Editing a minibinder against a bacterial YcgL domain-containing protein

The target was a bacterial YcgL domain-containing protein: MSQIYYLIRSRADGRYLVAHPQIATEATKKDGYLLMFREDFDALSYLNTHGADVAEQFAVESVAGSQVKSLLQRWGFVGVGIVQDPLLPKVDFLTHF

The starting minibinder was: SSPAEERRELRERLREKFKMYYEALKNLFKGYPELVREAERIYRRLEEADVGDEEFDALYEEKYAEWRELLVRYRELEAAR

This is the structural model for those sequences.
């Protein structure tokens, strides 16, 4: 059975929340890393910690791990940014999934 | 870093995560005072527990599952509005 991951998606325009690992250069400012969580409570905690005033504009969406690669390609994301602990400023950036 | 130290650190991290999840649920449930009260009751059962490591792991999983049931109820209430 495929591992389930969780994403944050805007209710307004259907776009996924992304992160950028460094100060953007001209080449990468539109493309980001898809934020990804191992548990839905981690995604909810991320919203509560980092965007409580706009949290209602977003929803937590599940995705099968087997579908992540095709999602990255379809949306043009550079890779994934895994948030292990939403209270810490650390995001694990991976270009391959 | 002995097995006993690793176990204590894991337990401390689980308590921190449980508190973090509780804060997120309070914010999410703020329009439903009954859900807030239930989330708090569940949180306090784990927070106030004075039990050994095996019993703590079982209690954590039990309370985590109870919180997941609250999230299901929340989503049903939101769908009915």
């Amino acid at each position: 059975m495929s591992q389930i991951y969780y994403l944050i998606r805007s209710r307004a325009d259907g776009r996924y929340l992304v992160a950028h690992p460094q100060i953007a250069t001209e080449a990468t400012k539109k493309d980001g890393y898809l934020l990804m969580f191992r548990e839905d409570f981690d995604a909810l905690s991320y919203l509560n910690t980092h965007g409580a005033d706009v949290a209602e504009q977003f929803a937590v969406e599940s995705v099968a791990g087997s579908q992540v690669k095709s999602l990255l390609q379809r949306w043009g994301f550079v890779g994934v940014g895994i948030v292990q602990d939403p209270l810490l400023p650390k995001v694990d950036f991976l270009t391959h999934f | 870093s002995s097995p006993a130290e690793e176990r204590r650190e894991l337990r401390e991290r689980l308590r921190e995560k449980f508190k973090m999840y509780y804060e997120a649920l309070k914010n999410l449930f703020k329009g439903y005072p009954e859900l807030v009260r239930e989330a708090e009751r569940i949180y306090r059962r784990l927070e106030e527990a004075d039990v050994g490591d095996e019993e703590f792991d079982a209690l954590y999983e039990e309370k985590y599952a109870e919180w997941r049931e609250l999230l299901v109820r929340y989503r049903e209430l939101e769908a009915a509005r």

All structures here were computer models, and every effect on binding was predicted from them rather than measured.

The first design changed M to Q at position 20, in helix 1 of the binder, where methionine rested against the target's S45, P86 and L87. The complex was predicted to be looser than with the starting sequence, which remained the reference, the design to beat. The variant could not be placed reliably on the target, but a polar amide probably suited the greasy proline and leucine less well.

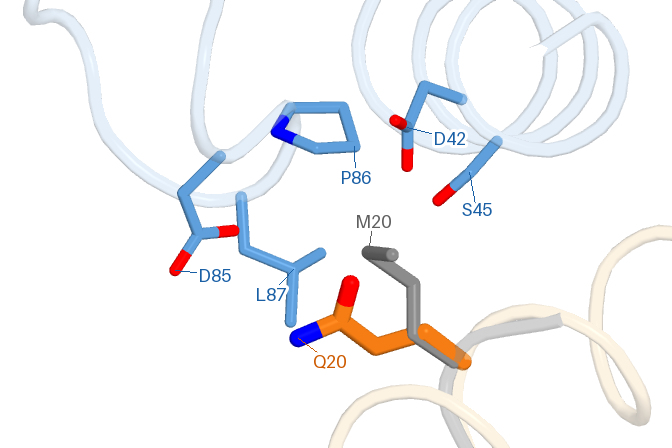
M to Q at position 20 with target S45, P86, L87 and nearby residues, showing the old side chain in gray, the new one in orange and the target's residues in blue. These views use one predicted model apiece and draw its polar contacts as dashes; some don't hold up in repeat predictions, and the text doesn't count them.

Next came R to Y at position 68, in helix 3, where arginine formed a salt bridge with the target's D40. The binder ended up with far better predicted binding and became the reference. Tyrosine hydrogen-bonded to D40 and lay against both it and target F41, while binder K17 gained a salt bridge to target E39. The ring seemed to add packing without giving up a polar link.

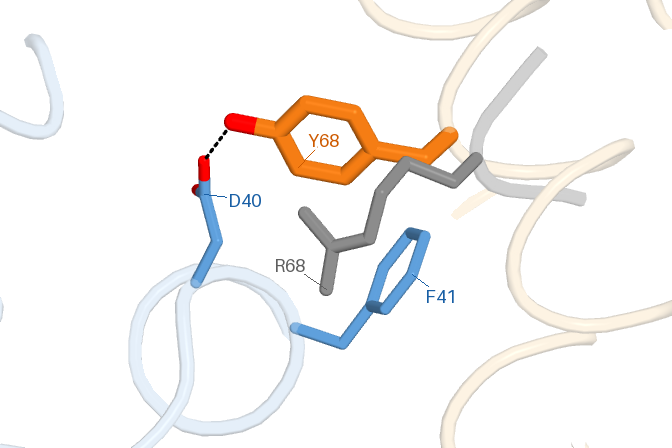
R to Y at position 68, with target D40 and F41.

A to V at position 24 altered a helix 1 residue nestled against the target's S45 and N48. Predicted binding went sharply down against the reference. No dependable model of the complex emerged, though a branched side chain may have been too bulky where the helix ran so close to the target.

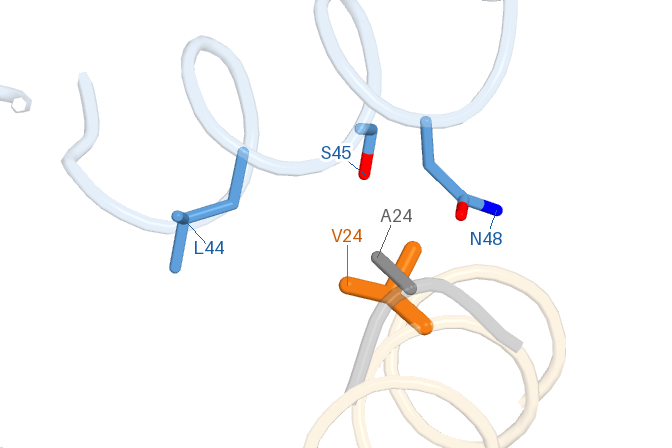
A to V at position 24, with target L44, S45 and N48.

One design paired L to M at position 25 with R to H at position 75. In the reference, the helix 1 leucine touched target F41 and the helix 3 arginine formed a salt bridge with target D40. On the prediction, I'd call the pair a heavy loser for binding. Its position on the target was uncertain. Disturbed packing, a lost charge pair or both could have been responsible.

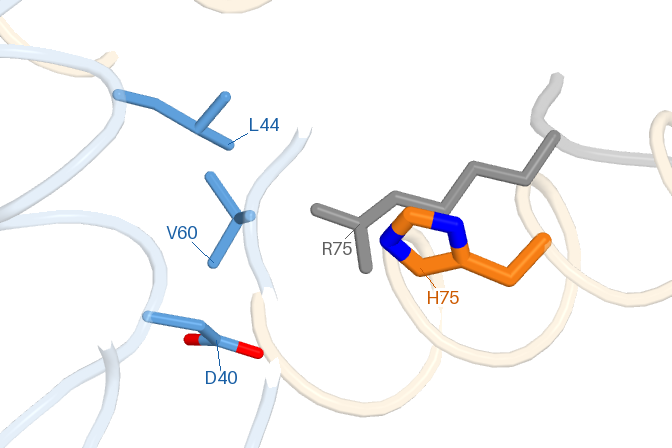
R to H at position 75, with target D40, L44 and V60.

A to R at position 65 changed a helix 3 residue with no lasting target contact. The modeling suggested that this greatly loosened binding relative to the reference. It gave no trustworthy bound arrangement, and the contacts did not explain the loss.

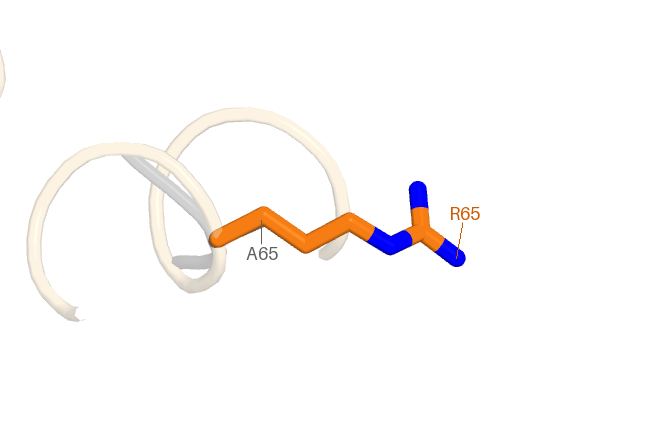
A to R at position 65, laid onto the reference's pose, with no target residue close enough to draw.

Two helix 1 edits came together, R to Y at position 13 and E to R at position 16. Neither old residue had a consistent partner on the target. The pair was computed to be favorable for binding and was carried into the reference. Binder Y13 hydrogen-bonded to target D85 and leaned on D85 and L87. Binder R16 grazed L87, and its neighbor K17 settled against target P86 and L87. Wider coverage of this target loop probably helped, though the design did not separate the two edits.

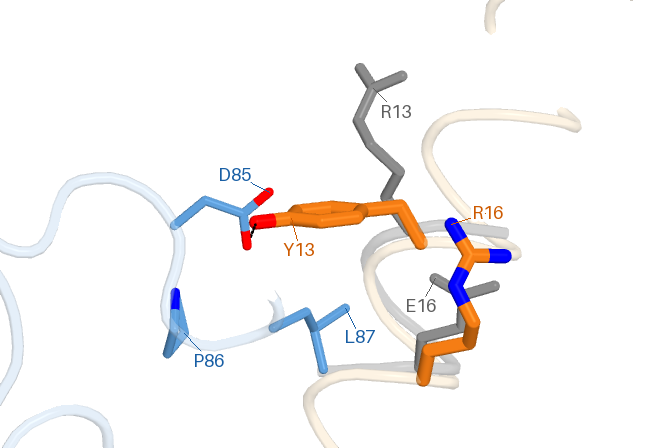
R to Y at position 13 and E to R at position 16, with target D85, P86 and L87.

In helix 3, Y to F at position 64 was combined with Y to L at position 68. Both tyrosines touched target F41, with the first hydrogen-bonding to target E39 and the second to target D40. The resulting complex was expected to be much looser than with the reference. Its geometry was unresolved, but neither new side chain could make those hydrogen bonds, a plausible cost beside two acidic residues.

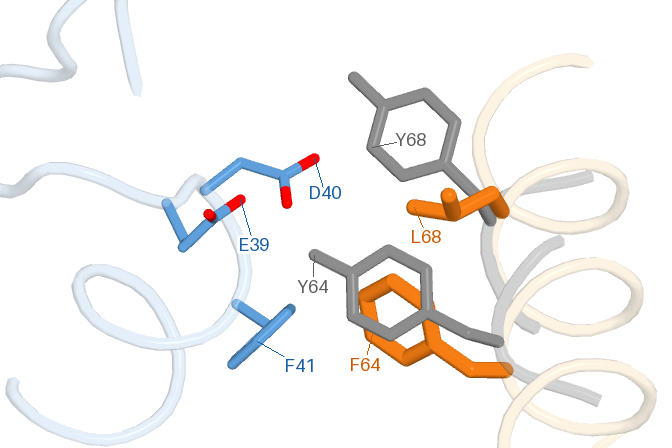
Y to F at position 64 and Y to L at position 68, with target E39, D40 and F41.

R to Y at position 16 and E to G at position 23 replaced helix 1 residues that only brushed the target's L87 and N48, respectively. In the model, the binder ended up binding worse. Its new Y16 hydrogen-bonded to target D85 and lay against D85 and L87, but its Y13 lost those very contacts. The tyrosines apparently competed for one site, and glycine may also have destabilized the helix.

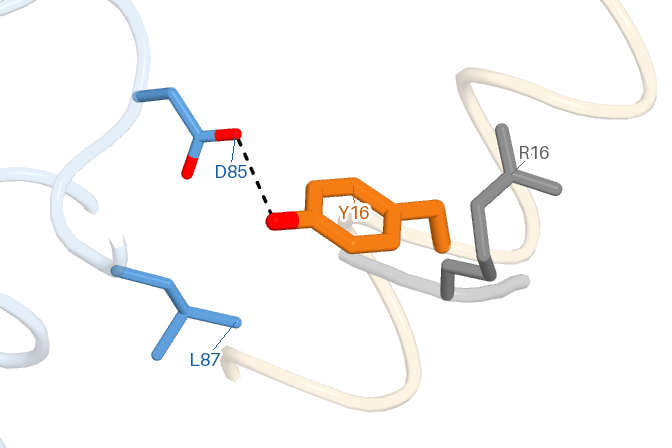
R to Y at position 16, with target D85 and L87.

E to D at position 23 shortened the binder side chain that skimmed target N48. Predicted binding was about flat, and the reference stayed. Aspartate made the same glancing contact, suggesting that the length of this acid mattered little.

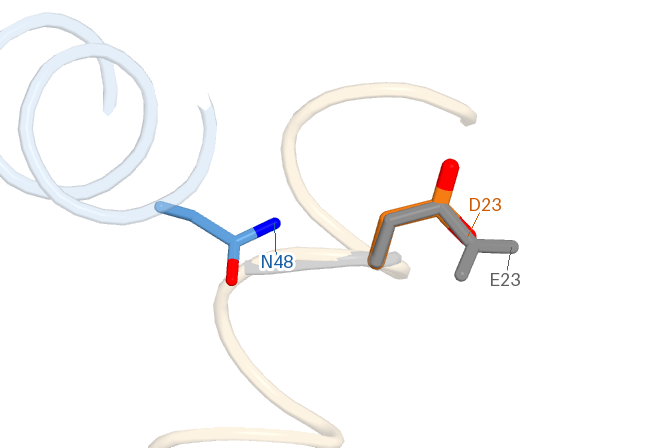
E to D at position 23, with target N48.

Y to L at position 21 replaced a helix 1 tyrosine that hydrogen-bonded to the target's E39 and D42 and pressed against F41 and D42. I'd call this edit a big loser for predicted binding. The model found no convincing placement. Leucine had neither the hydroxyl nor the flat ring, and this spot probably rewarded having both.

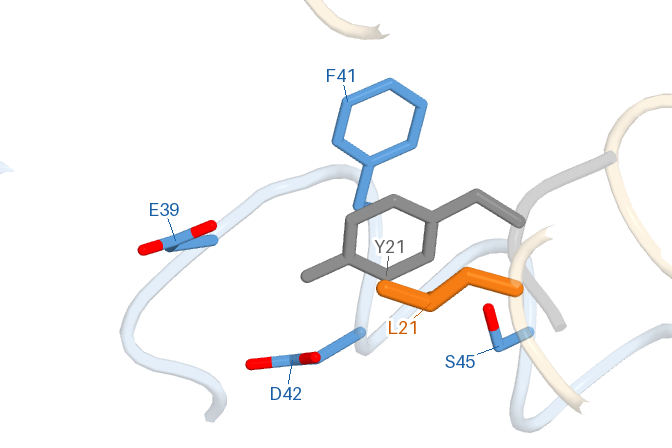
Y to L at position 21, with target E39, F41, D42 and S45.

Another design made Y to I at position 21 and A to N at position 24, changing the binder residues that met target E39, F41 and D42, and target S45 and N48, respectively. The modeling pointed to much looser binding than the reference had. With no reliable structure, the reason was an inference: isoleucine could not supply the tyrosine's hydrogen bonds, and asparagine may have crowded the alanine's space.

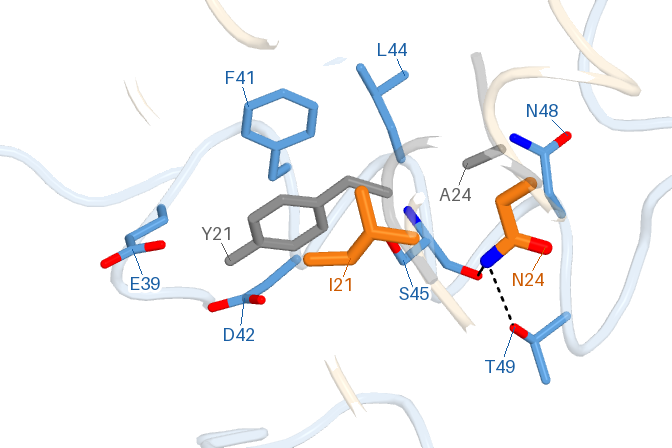
Y to I at position 21 and A to N at position 24, with target residues including E39, F41, D42, S45 and N48.

R to V at position 75 changed, on its own, the helix 3 arginine that paired with target D40. The edit was predicted to be strongly unfavorable for binding. Valine made no persistent contact, binder Y68 lost its hydrogen bond and packing with D40, and binder K17 came away from target L87. The long, positive arginine may have both engaged D40 and held the helix in place for Y68.

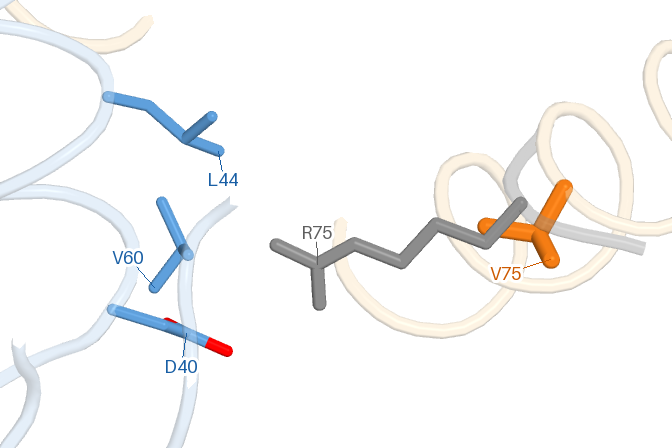
R to V at position 75, with target D40, L44 and V60.

Y to A at position 21 came with Y to F at position 64. Both binder tyrosines hydrogen-bonded to target E39 and touched F41, and Y21 also bonded to target D42. The computed complex was likely far looser than with the reference. Both new residues still met F41, but the hydrogen bonds were gone, and the binder's K17 and A24 lost packing contacts. Binder W67 gained contact with F41, and binder K17 and K30 formed salt bridges to target D42 and E56, respectively. These gains apparently could not replace what the tyrosines provided.

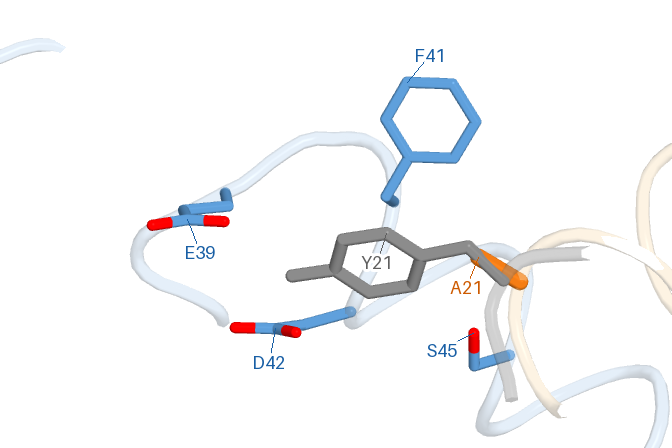
Y to A at position 21, with target E39, F41, D42 and S45.

D to P at position 57 changed a residue early in helix 3 that had no regular contact with the target. The binder ended up better in predicted binding, and this design became the reference. Proline did not engage the target either, but binder R16 now rested on target L87 and binder W67 on target F41. Its rigid backbone may have adjusted how the helices sat, though any such effect was indirect.

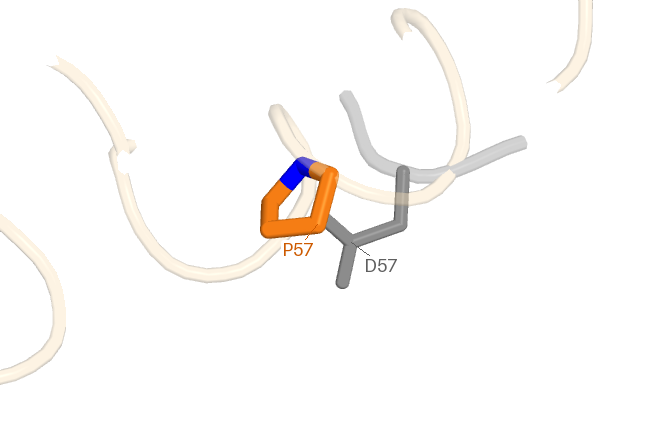
D to P at position 57, with no target residue close enough to draw.

M to Q at position 20 was then made in this reference, where methionine still lay against target S45, P86 and L87. Modeled binding went steeply down. Glutamine kept only the L87 contact, and binder Y13 lost its hold on target D85 and L87. Methionine's flexible, nonpolar chain probably helped seat helix 1 against the whole loop.

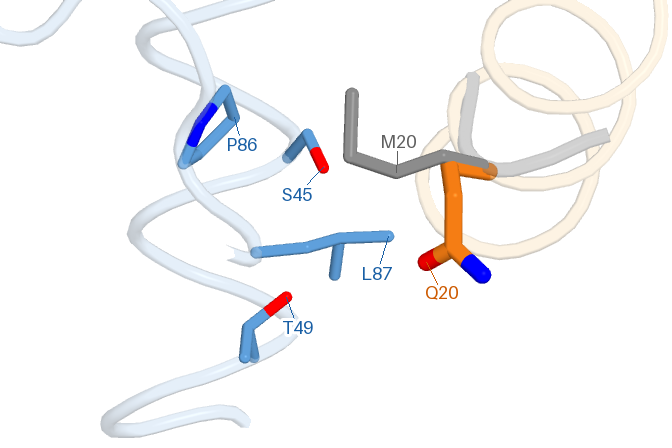
M to Q at position 20, with target S45, T49, P86 and L87.

Y to N at position 13 was paired with Y to I at position 64. The first tyrosine had engaged target D85 and L87, and the second target E39 and F41. Going by the model, I'd call the pair a major loser for binding. Asparagine found no stable partner, isoleucine kept only F41, and the binder's R16 and K17 lost their packing on the target loop. Weakening two patches at once was the likely cause, with each edit's share unknown.

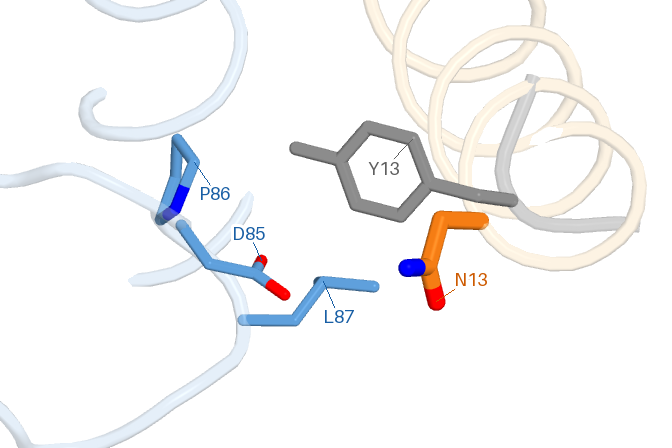
Y to N at position 13, with target D85, P86 and L87.

Y to K at position 64 came with V to I at position 72, both in helix 3. The tyrosine had bonded to target E39 and touched F41, while the valine had no steady partner. The modeled complex suggested essentially unchanged binding, so the reference stayed. Lysine formed a salt bridge with E39 and lay along F41, although the binder's K17 and Y21 lost their links to E39. Isoleucine stayed out of the interface. Lysine seemed to cover both of tyrosine's jobs, with a carbon chain for packing and a polar tip for the acid.

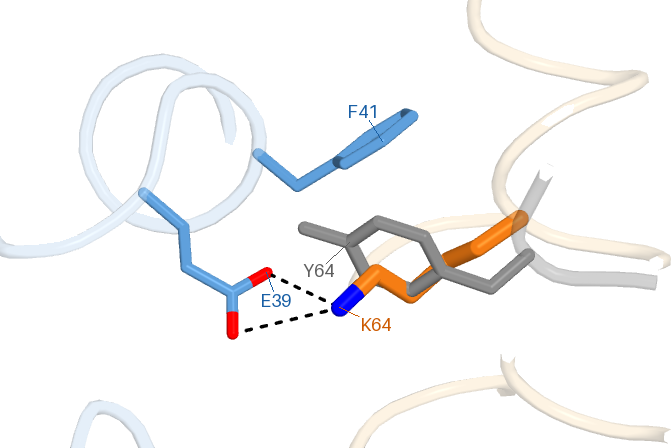
Y to K at position 64, with target E39 and F41.

The best design overall carried R to Y at position 13, E to R at position 16, D to P at position 57 and R to Y at position 68. It was predicted to bind far better than the start, with a confidently modeled interface.

Its sequence was: SSPAEERRELREYLRRKFKMYYEALKNLFKGYPELVREAERIYRRLEEADVGDEEFPALYEEKYAEWYELLVRYRELEAAR

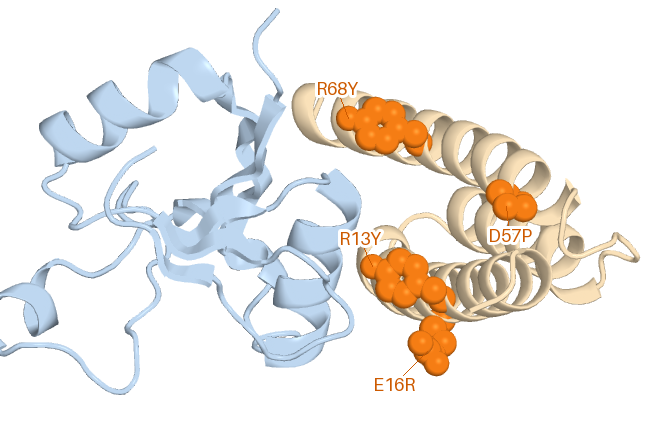
The whole final complex, with the target in pale blue, the binder in pale orange and the side chains that differ from the start as orange spheres.

Taken together, the predictions favored a binder that surrounded the target's F41 while offering polar partners to the neighboring E39, D40 and D42. Binder tyrosines at 21, 64 and 68 did both jobs, and lysine was tolerated at 64 in a paired edit. The binder's R75 supplied a long positive side chain for D40, its nonpolar L25, L28, W67 and L71 covered target F41 and L44, and its N27 hydrogen-bonded to target N48.

At the target's loop from D85 to L87, the predictions favored a nonpolar methionine at binder position 20 and a tyrosine at 13, supported by R16 and K17. They also favored a small alanine at 24 and, away from the interface, proline at 57. They argued against a polar amide at 20, more bulk at 24, arginine at 65, a short side chain at 75, a competing tyrosine at 16 together with glycine at 23, and trading the interface tyrosines for purely nonpolar residues.